# Fitting a helical minibinder to RecX

How do you hold on to a surface crowded with charge? Our site on the regulatory protein RecX, from Muribaculaceae, is largely helical and rich in arginine and lysine, with acidic and hydrophobic residues scattered among them. Opposite charges attract, but water competes for each of them, so a salt bridge has to repay the cost of displacing that water.

Here is the target: MARHRSAARHIRQAALRHSHTDLMNRRTTSPRQALERLRDLCGRSEHCTAEIARKLYTWGIGSSDSDKIIRLLKRDRYIDDRRFTSAFVRDKFIFNHWGRLKIRAALAAKRIDRDMADSIIDEEISPEAYENSLIALLRTRSRAINADPADYDSLTRLIRFALSRGYESAAAIRAVKSPRLWDDDGDSPL

And here is our starting binder, 63 residues long: MTIIDSLEDLAEVAGDMIEVILPPSKKMSPKKRAKILSELLEKFIYFLKRLKKAVKEEIEDNE

The predicted pose of the binder on its target:
């Protein structure tokens, strides 16, 4: 009995403080204002559903209103998780030289459907482009650490670096064994 | 797109630049090293501008 009464008092006290805070937050952003701000935001750049949901939560929008706003934004194509994912995959592959595992992990953290993410990665990144990106990444690192193809420590450091950028172990091992990594300026004598 | 995403990208490029600056490669000429640093610096500037845009968006969203 006493524990329940004490807990009830603490719960009521917390509820009163949260109620006052909620009133102040409502004065700053209404669901209608949130929708208008999000339309402007999404017109400027790509956003995924999870990013928009987080903004709505931060602005104090209740879950029911947030669901309605998200449905409207999707209906009117202000957000589209497939479109977002295609742009994200291209950006991280082209500018960051990320491998599939790192891209997939980042998309999972953004709550993108795994099967959709995998499909888009396969669409956007050809096997040839993937190998070329890994070789380019490793060439830059190899020069920076003065890597020697005969030195076990050099190969291990390059493999670990490729793994840290999200490339699969098999791809990393193939790349450090590839003549393309160690050939200067791309010319191969015959 | 988020501030955290932009900071992660920037930190990744900064790490790459540190690898070029720290322990000198005996086989790397000063000109070759400067070329690599210049390329990485362009990437750093690109990601820094994206961070600035992400911060600006956050400020505008809260006005």
């Amino acid at each position: 009995m006493a524990r329940h009464r004490s807990a009830a008092r603490h719960i009521r006290q917390a509820a009163l403080r949260h109620s006052h805070t909620d009133l102040m937050n409502r004065r700053t952003t209404s669901p209608r204002q949130a929708l208008e701000r999000l339309r402007d935001l999404c017109g400027r750049s790509e956003h995924c559903t999870a990013e928009i949901a987080r903004k709505l939560y931060t602005w104090g929008i209740g879950s029911s209103d947030s669901d309605k706003i998200i449905r409207l934004l999707k209906r009117d194509r202000y957000i589209d998780d497939r479109r977002f994912t295609s742009a994200f995959v291209r950006d991280k592959f082209i500018f960051n030289h990320w491998g599939r595992l790192k891209i997939r992990a980042a998309l999972a953290a953004k709550r993108i459907d795994r099967d959709m993410a995998d499909s888009i990665i396969d669409e956007e990144i050809s096997p040839e482009a993937y190998e070329n990106s890994l070789i380019a990444l490793l060439r830059t690192r190899s020069r920076a650490i003065n890597a020697d193809p005969a030195d076990y420590d050099s190969l291990t450091r390059l493999i670990r670096f490729a793994l840290s950028r999200g490339y699969e172990s098999a791809a990393a091992i193939r790349a450090v064994k590839s003549p393309r990594l160690w050939d200067d300026d791309g010319d191969s004598p015959l | 797109m988020t501030i955290i995403d932009s900071l992660e990208d920037l930190a990744e490029v900064a790490g790459d630049m540190i690898e070029v600056i720290l322990p000198p490669s005996k086989k790397m000429s000063p000109k070759k090293r400067a070329k690599i640093l210049s390329e990485l610096l362009e990437k750093f500037i690109y990601f820094l501008k994206r961070l600035k845009k992400a911060v600006k968006e956050e400020i505008e969203d809260n006005e």

All the complexes we discuss are computer models, and every binding outcome is a prediction drawn from them, with nothing measured. A script picks the swaps, and each trial applies them to the running best.

## Trial 1: D16E and K32E

Binder D16, in the first helix, forms salt bridges with target R141 and R165, while binder K32, in the third, lies against target R143. Both become glutamate.

The pair is predicted to be harmful, and we keep the starting design. The variant has no reliable placement, so we cannot read its contacts. An extra methylene at position 16 may misalign the carboxylate, but either swap could be responsible.

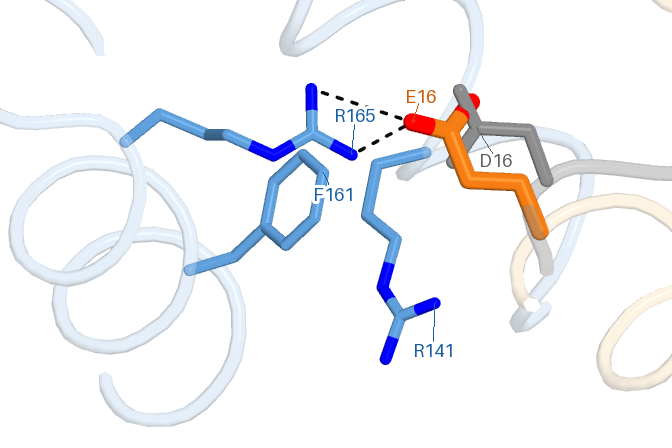
D16E beside target R141, F161 and R165, with the old side chain gray, the new one orange and target residues blue. In every panel, a dashed line is a polar contact in that particular model; the text goes by what most predictions agree on, which may be fewer bonds.

## Trial 2: D9E and D61N

Binder D9, in the first helix, pairs with target K92 and hydrogen-bonds to N96. Binder D61, late in the third helix, pairs with target R44 and K55 and makes a backbone hydrogen bond with R37. We lengthen the first acid and neutralize the second.

The modelled interaction gets weaker, so neither swap stays. With the binding arrangement uncertain, we cannot separate altered reach from lost charge.

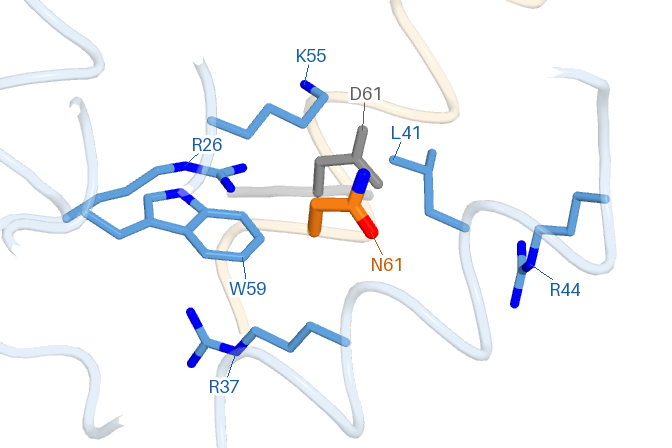
D61N near target R37, R44, K55 and W59.

## Trial 3: D9E and E58N

D9E now comes with a swap at binder E58, the third-helix salt-bridge partner of target K55.

This variant underperforms in silico and is dropped, again without a trustworthy model of the complex. The shared D9E suggests that target K92 and N96 suit the shorter acid, although it is never tested alone.

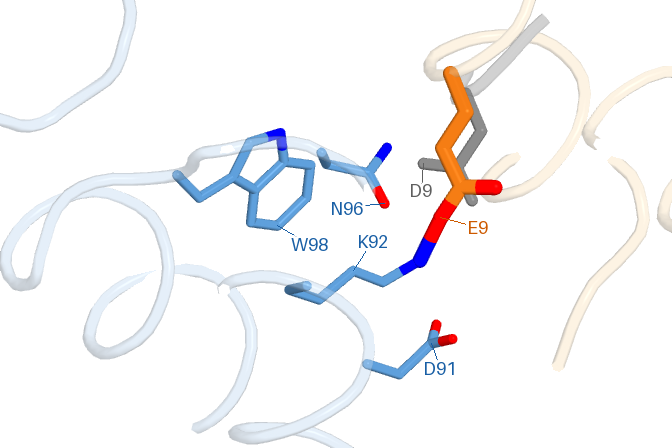
D9E with target D91, K92, N96 and W98.

## Trial 4: K35E and D61V

Binder K35, in the third helix, has no lasting contact with RecX. Its charge is reversed, and binder D61 trades the acid facing target R44 and K55 for valine.

The design scores above the start and becomes the running best. Binder E35 remains out of contact, but V61 nestles against target R37, L41 and W59. Its own salt bridges go, as does the one between binder E57 and target R44. Covering a hydrophobic patch plausibly outweighs those losses, though E35 may also help by making the binder more negative.

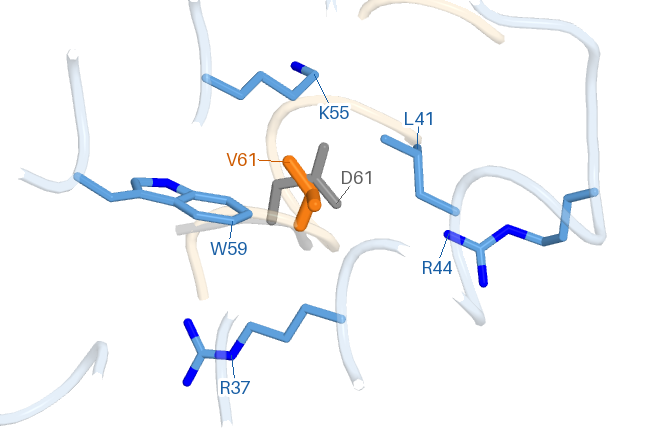
D61V among target R37, L41, R44, K55 and W59.

## Trial 5: E58N and E60G

Further along the third helix, binder E58 and E60 form salt bridges with target K55 and R44, respectively. Both lose their charge.

The result scores below the running best, and we discard it. Binder N58 and G60 only graze those partners, although E57 now leans against target R44. The missing ion pairs are a likely cause, and glycine may also loosen the helix.

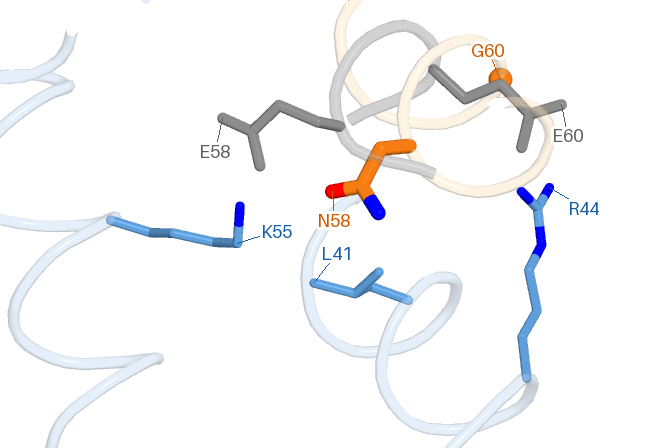
E58N and E60G beside target L41, R44 and K55.

## Trial 6: D5L and E60Q

Binder D5, early in the first helix, pairs with target K110 and becomes leucine. Binder E60, paired with target R44, becomes glutamine.

The modelled interaction gets much weaker, and the running best stands. No convincing complex emerges. Glutamine keeps roughly the shape of glutamate, so lost charge is a reasonable suspect, at either position or both.

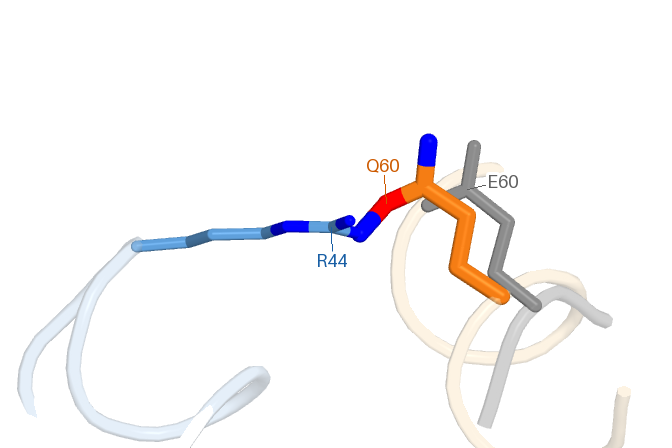
E60Q next to target R44.

## Trial 7: Y46M and E63A

Binder Y46, midway along the third helix, rests on target F95. The binder's last residue, E63, by now only brushes target R37.

Together, the swaps are predicted to be helpful, and we carry both forward. Binder M46 keeps the contact with target F95, and A63 makes a backbone hydrogen bond with R37. Flexible methionine may fit the ring more comfortably, or alanine may let the chain end settle.

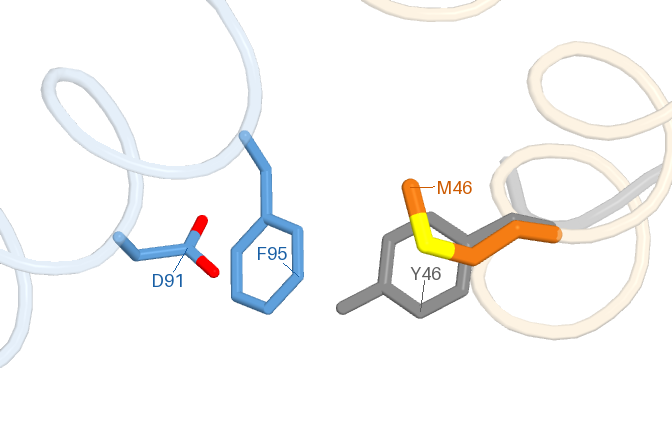
Y46M with target D91 and F95.

## Trial 8: P23N and A63E

Binder P23, in the short second helix, has only a glancing contact with target A144. It becomes asparagine, while binder A63, with its backbone bond to target R37, returns to glutamate.

This design scores far below the running best and is set aside. Binder N23 still hardly reaches target A144, and E63 loses the bond to R37, although binder S25 gains a hydrogen bond with target N146. Earlier designs accommodated E63, so the size of the drop hints that proline's rigidity matters too.

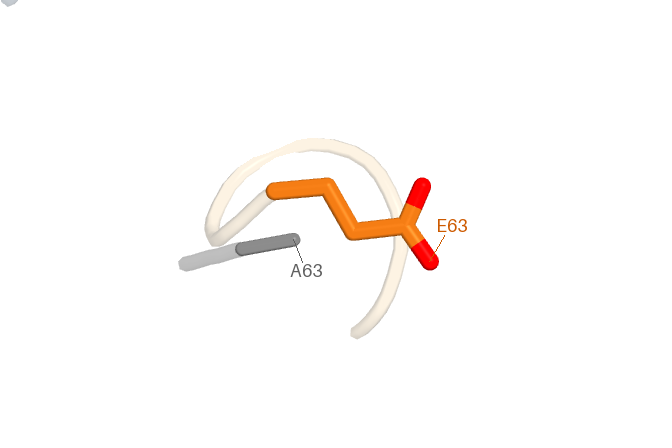
A63E, with no target residue close enough to be drawn.

## Trial 9: I36S and R50L

In the third helix, binder I36 sits against target R143 and A144, and binder R50 forms a salt bridge with target D91.

The swaps are predicted to be very harmful, and neither is kept. The model cannot place this variant with any certainty. Serine presumably gives up nonpolar contact, while leucine would leave the target's acid without its partner.

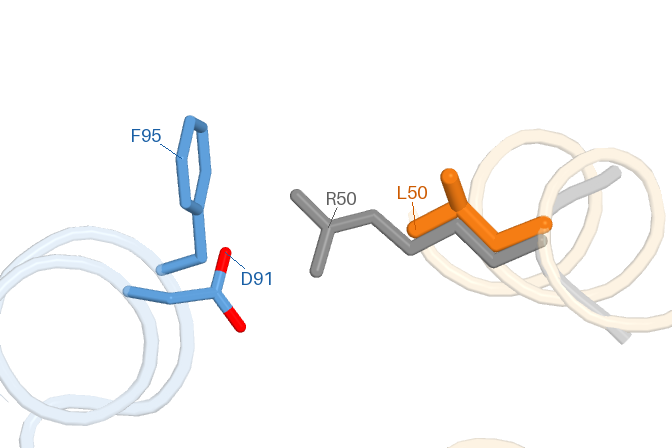
R50L near target D91 and F95, with the variant laid onto the earlier design's pose.

## Trial 10: M28V and E57D

Binder M28, in the loop before the third helix, touches target A144. Binder E57 touches target L41 and hydrogen-bonds to S45. Both side chains get shorter.

The variant outperforms the running best in silico and takes its place. Binder V28 meets target N146, while D57 stays against L41 and forms a salt bridge with R44. Binder K53 also gains a hydrogen bond to the backbone of target R44. The shorter acid may be better positioned, apparently enough to offset binder V20 leaving target A144 and binder E60 approaching the like charge of target D40. V28 could contribute as well.

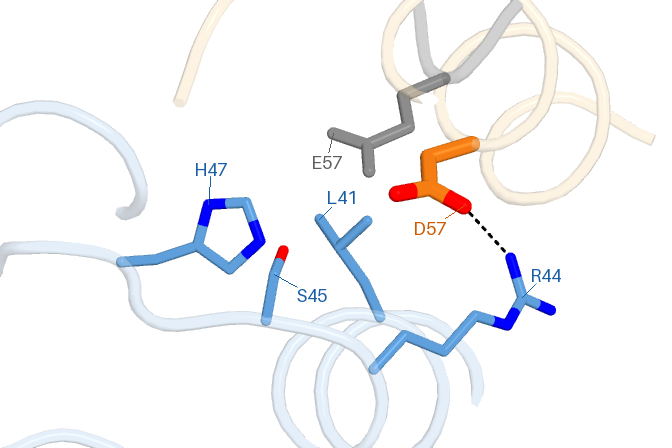
E57D among target L41, R44, S45 and H47.

## Trial 11: E19R and V61R

Binder E19, in the first helix, lies along target R141, and binder V61 covers target R37, L41 and W59. Both become arginine.

The modelled interaction becomes far weaker, so we keep the running best. There is no dependable structure to inspect, but each swap brings positive charge toward a target arginine, and position 61 would also lose its compact hydrophobic fit.

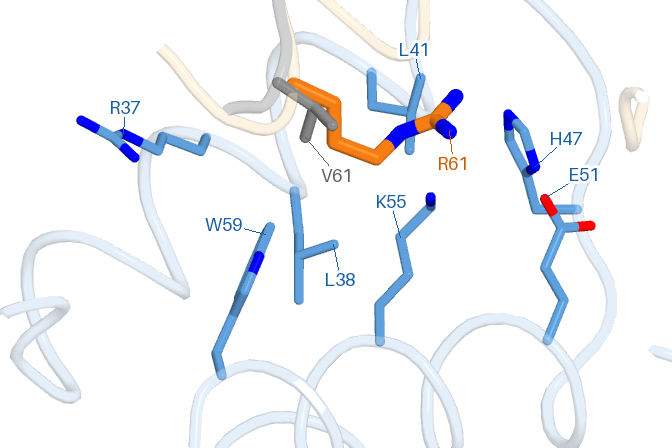
V61R near target R37, L41, K55 and W59, with the variant laid onto the earlier design's pose.

## Trial 12: I4E and L40Y

Neither binder I4, in the first helix, nor binder L40, in the third, is in regular contact with RecX.

The new design scores above the running best, and both swaps stay. Binder Y40 reaches target T140, while E4 still finds no partner. The larger ring may extend the interface, and the added acid may suit a basic target. The gain comes despite binder K53 losing its backbone bond and binder D5 lying near the like charge of target E51.

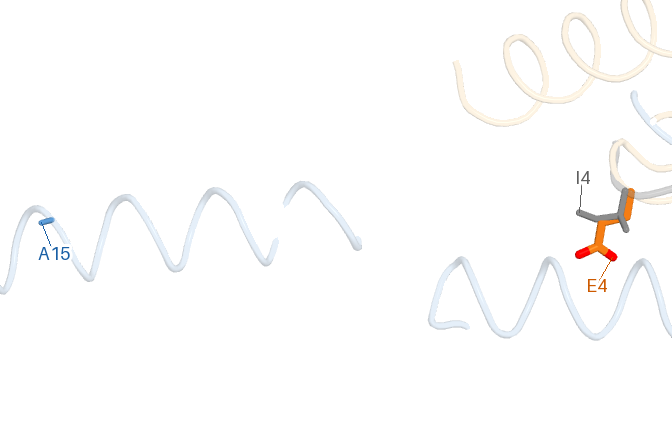
I4E, with target A15 drawn nearby.

## Trial 13: L7F and K32E

Binder L7, in the first helix, stays clear of the target, while binder K32 lies against target R143.

The pair is predicted to be harmless but no improvement, so it is not adopted. Binder F7 makes no persistent contact, E32 forms a salt bridge with target R143, and K53 regains its backbone bond to target R44. The new ion pair may simply not repay the water it displaces.

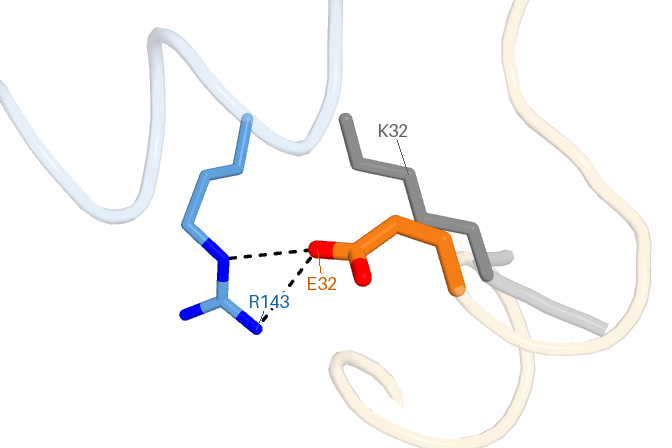
K32E facing target R143.

## Trial 14: I3V and K32E

We again replace binder K32 beside target R143, this time also trimming binder I3, a first-helix residue with no regular target partner.

The design scores about level with the running best, which remains. Binder V3 stays out of contact, and the E32 salt bridge and K53 bond both recur. K32E appears tolerated, which casts suspicion on D16E in the first trial, although the surrounding design has changed.

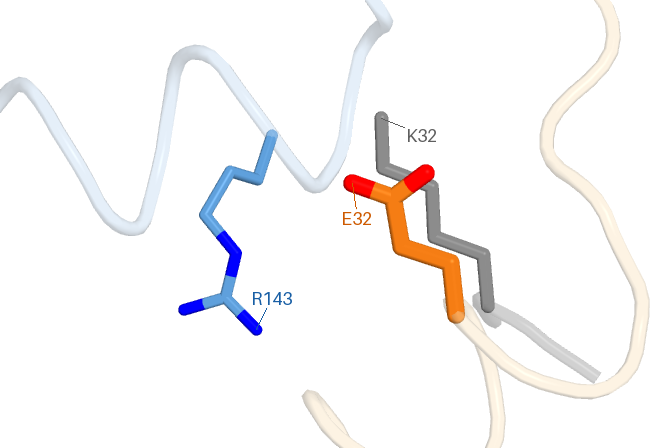
K32E and target R143 in this variant.

## Trial 15: I21V and E42K

Binder I21, in the first helix, and E42, in the third, both lack sustained contact with RecX.

The modelled interaction is essentially unchanged, and we adopt neither swap. The new side chains do not engage the target either, which probably explains the indifference. Binder K53 again bonds to the backbone of target R44, without evident benefit.

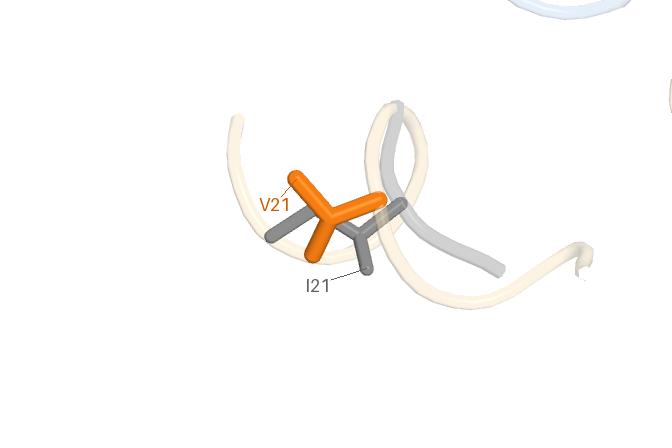
I21V, with no target residue near enough to be drawn.

## The resulting binder

The overall best is the design from trial 12, carrying I4E, M28V, K35E, L40Y, Y46M, E57D, D61V and E63A. It far outperforms the start in silico, and its interface is modelled with confidence.

Its sequence is: MTIEDSLEDLAEVAGDMIEVILPPSKKVSPKKRAEILSEYLEKFIMFLKRLKKAVKDEIEVNA

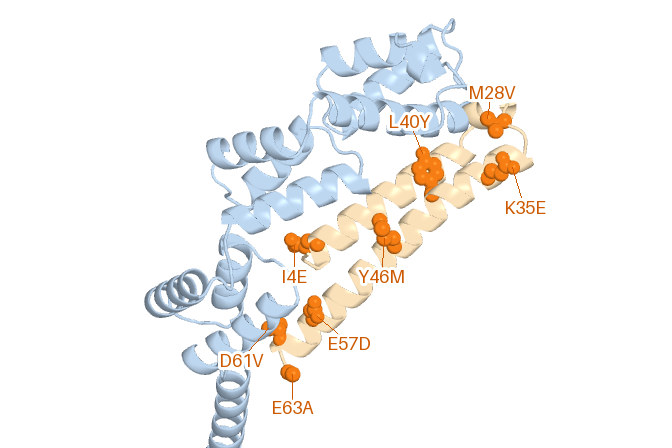
The whole final complex, with the target pale blue, the binder pale orange and side chains that differ from the start as orange spheres.

## What RecX wants from a binder

The predictions favor an acidic face on the binder's first helix: D5 for target K110, D9 for K92 and N96, E12 for K102, W98 and R165, and D16 for R141 and R165. Along the third helix, they favor binder E39 for target R143, D57 and E60 for R44, and E58 for K55, with the basic R50 answering target D91. E12 and E39 are never varied, so their support is structural only.

Between these charges, the models favor nonpolar contact: binder I36 against target R143 and A144, Y40 against T140, M46 and F47 against F95, and a compact valine at 61 against L41 and W59. Binder V28 in the loop and A63 at the chain end complete the fit.

Because the swaps come in pairs, the warnings about individual positions are inferences. The predictions argue against lengthening binder D9 or D16, neutralizing D5, E58 or E60, placing arginine at 19 or 61, and giving up P23, I36 or R50. Nor do they reward every salt bridge: a new one at binder position 32 brings no evident gain, while the favored design replaces the acid at 61 with a hydrophobic side chain.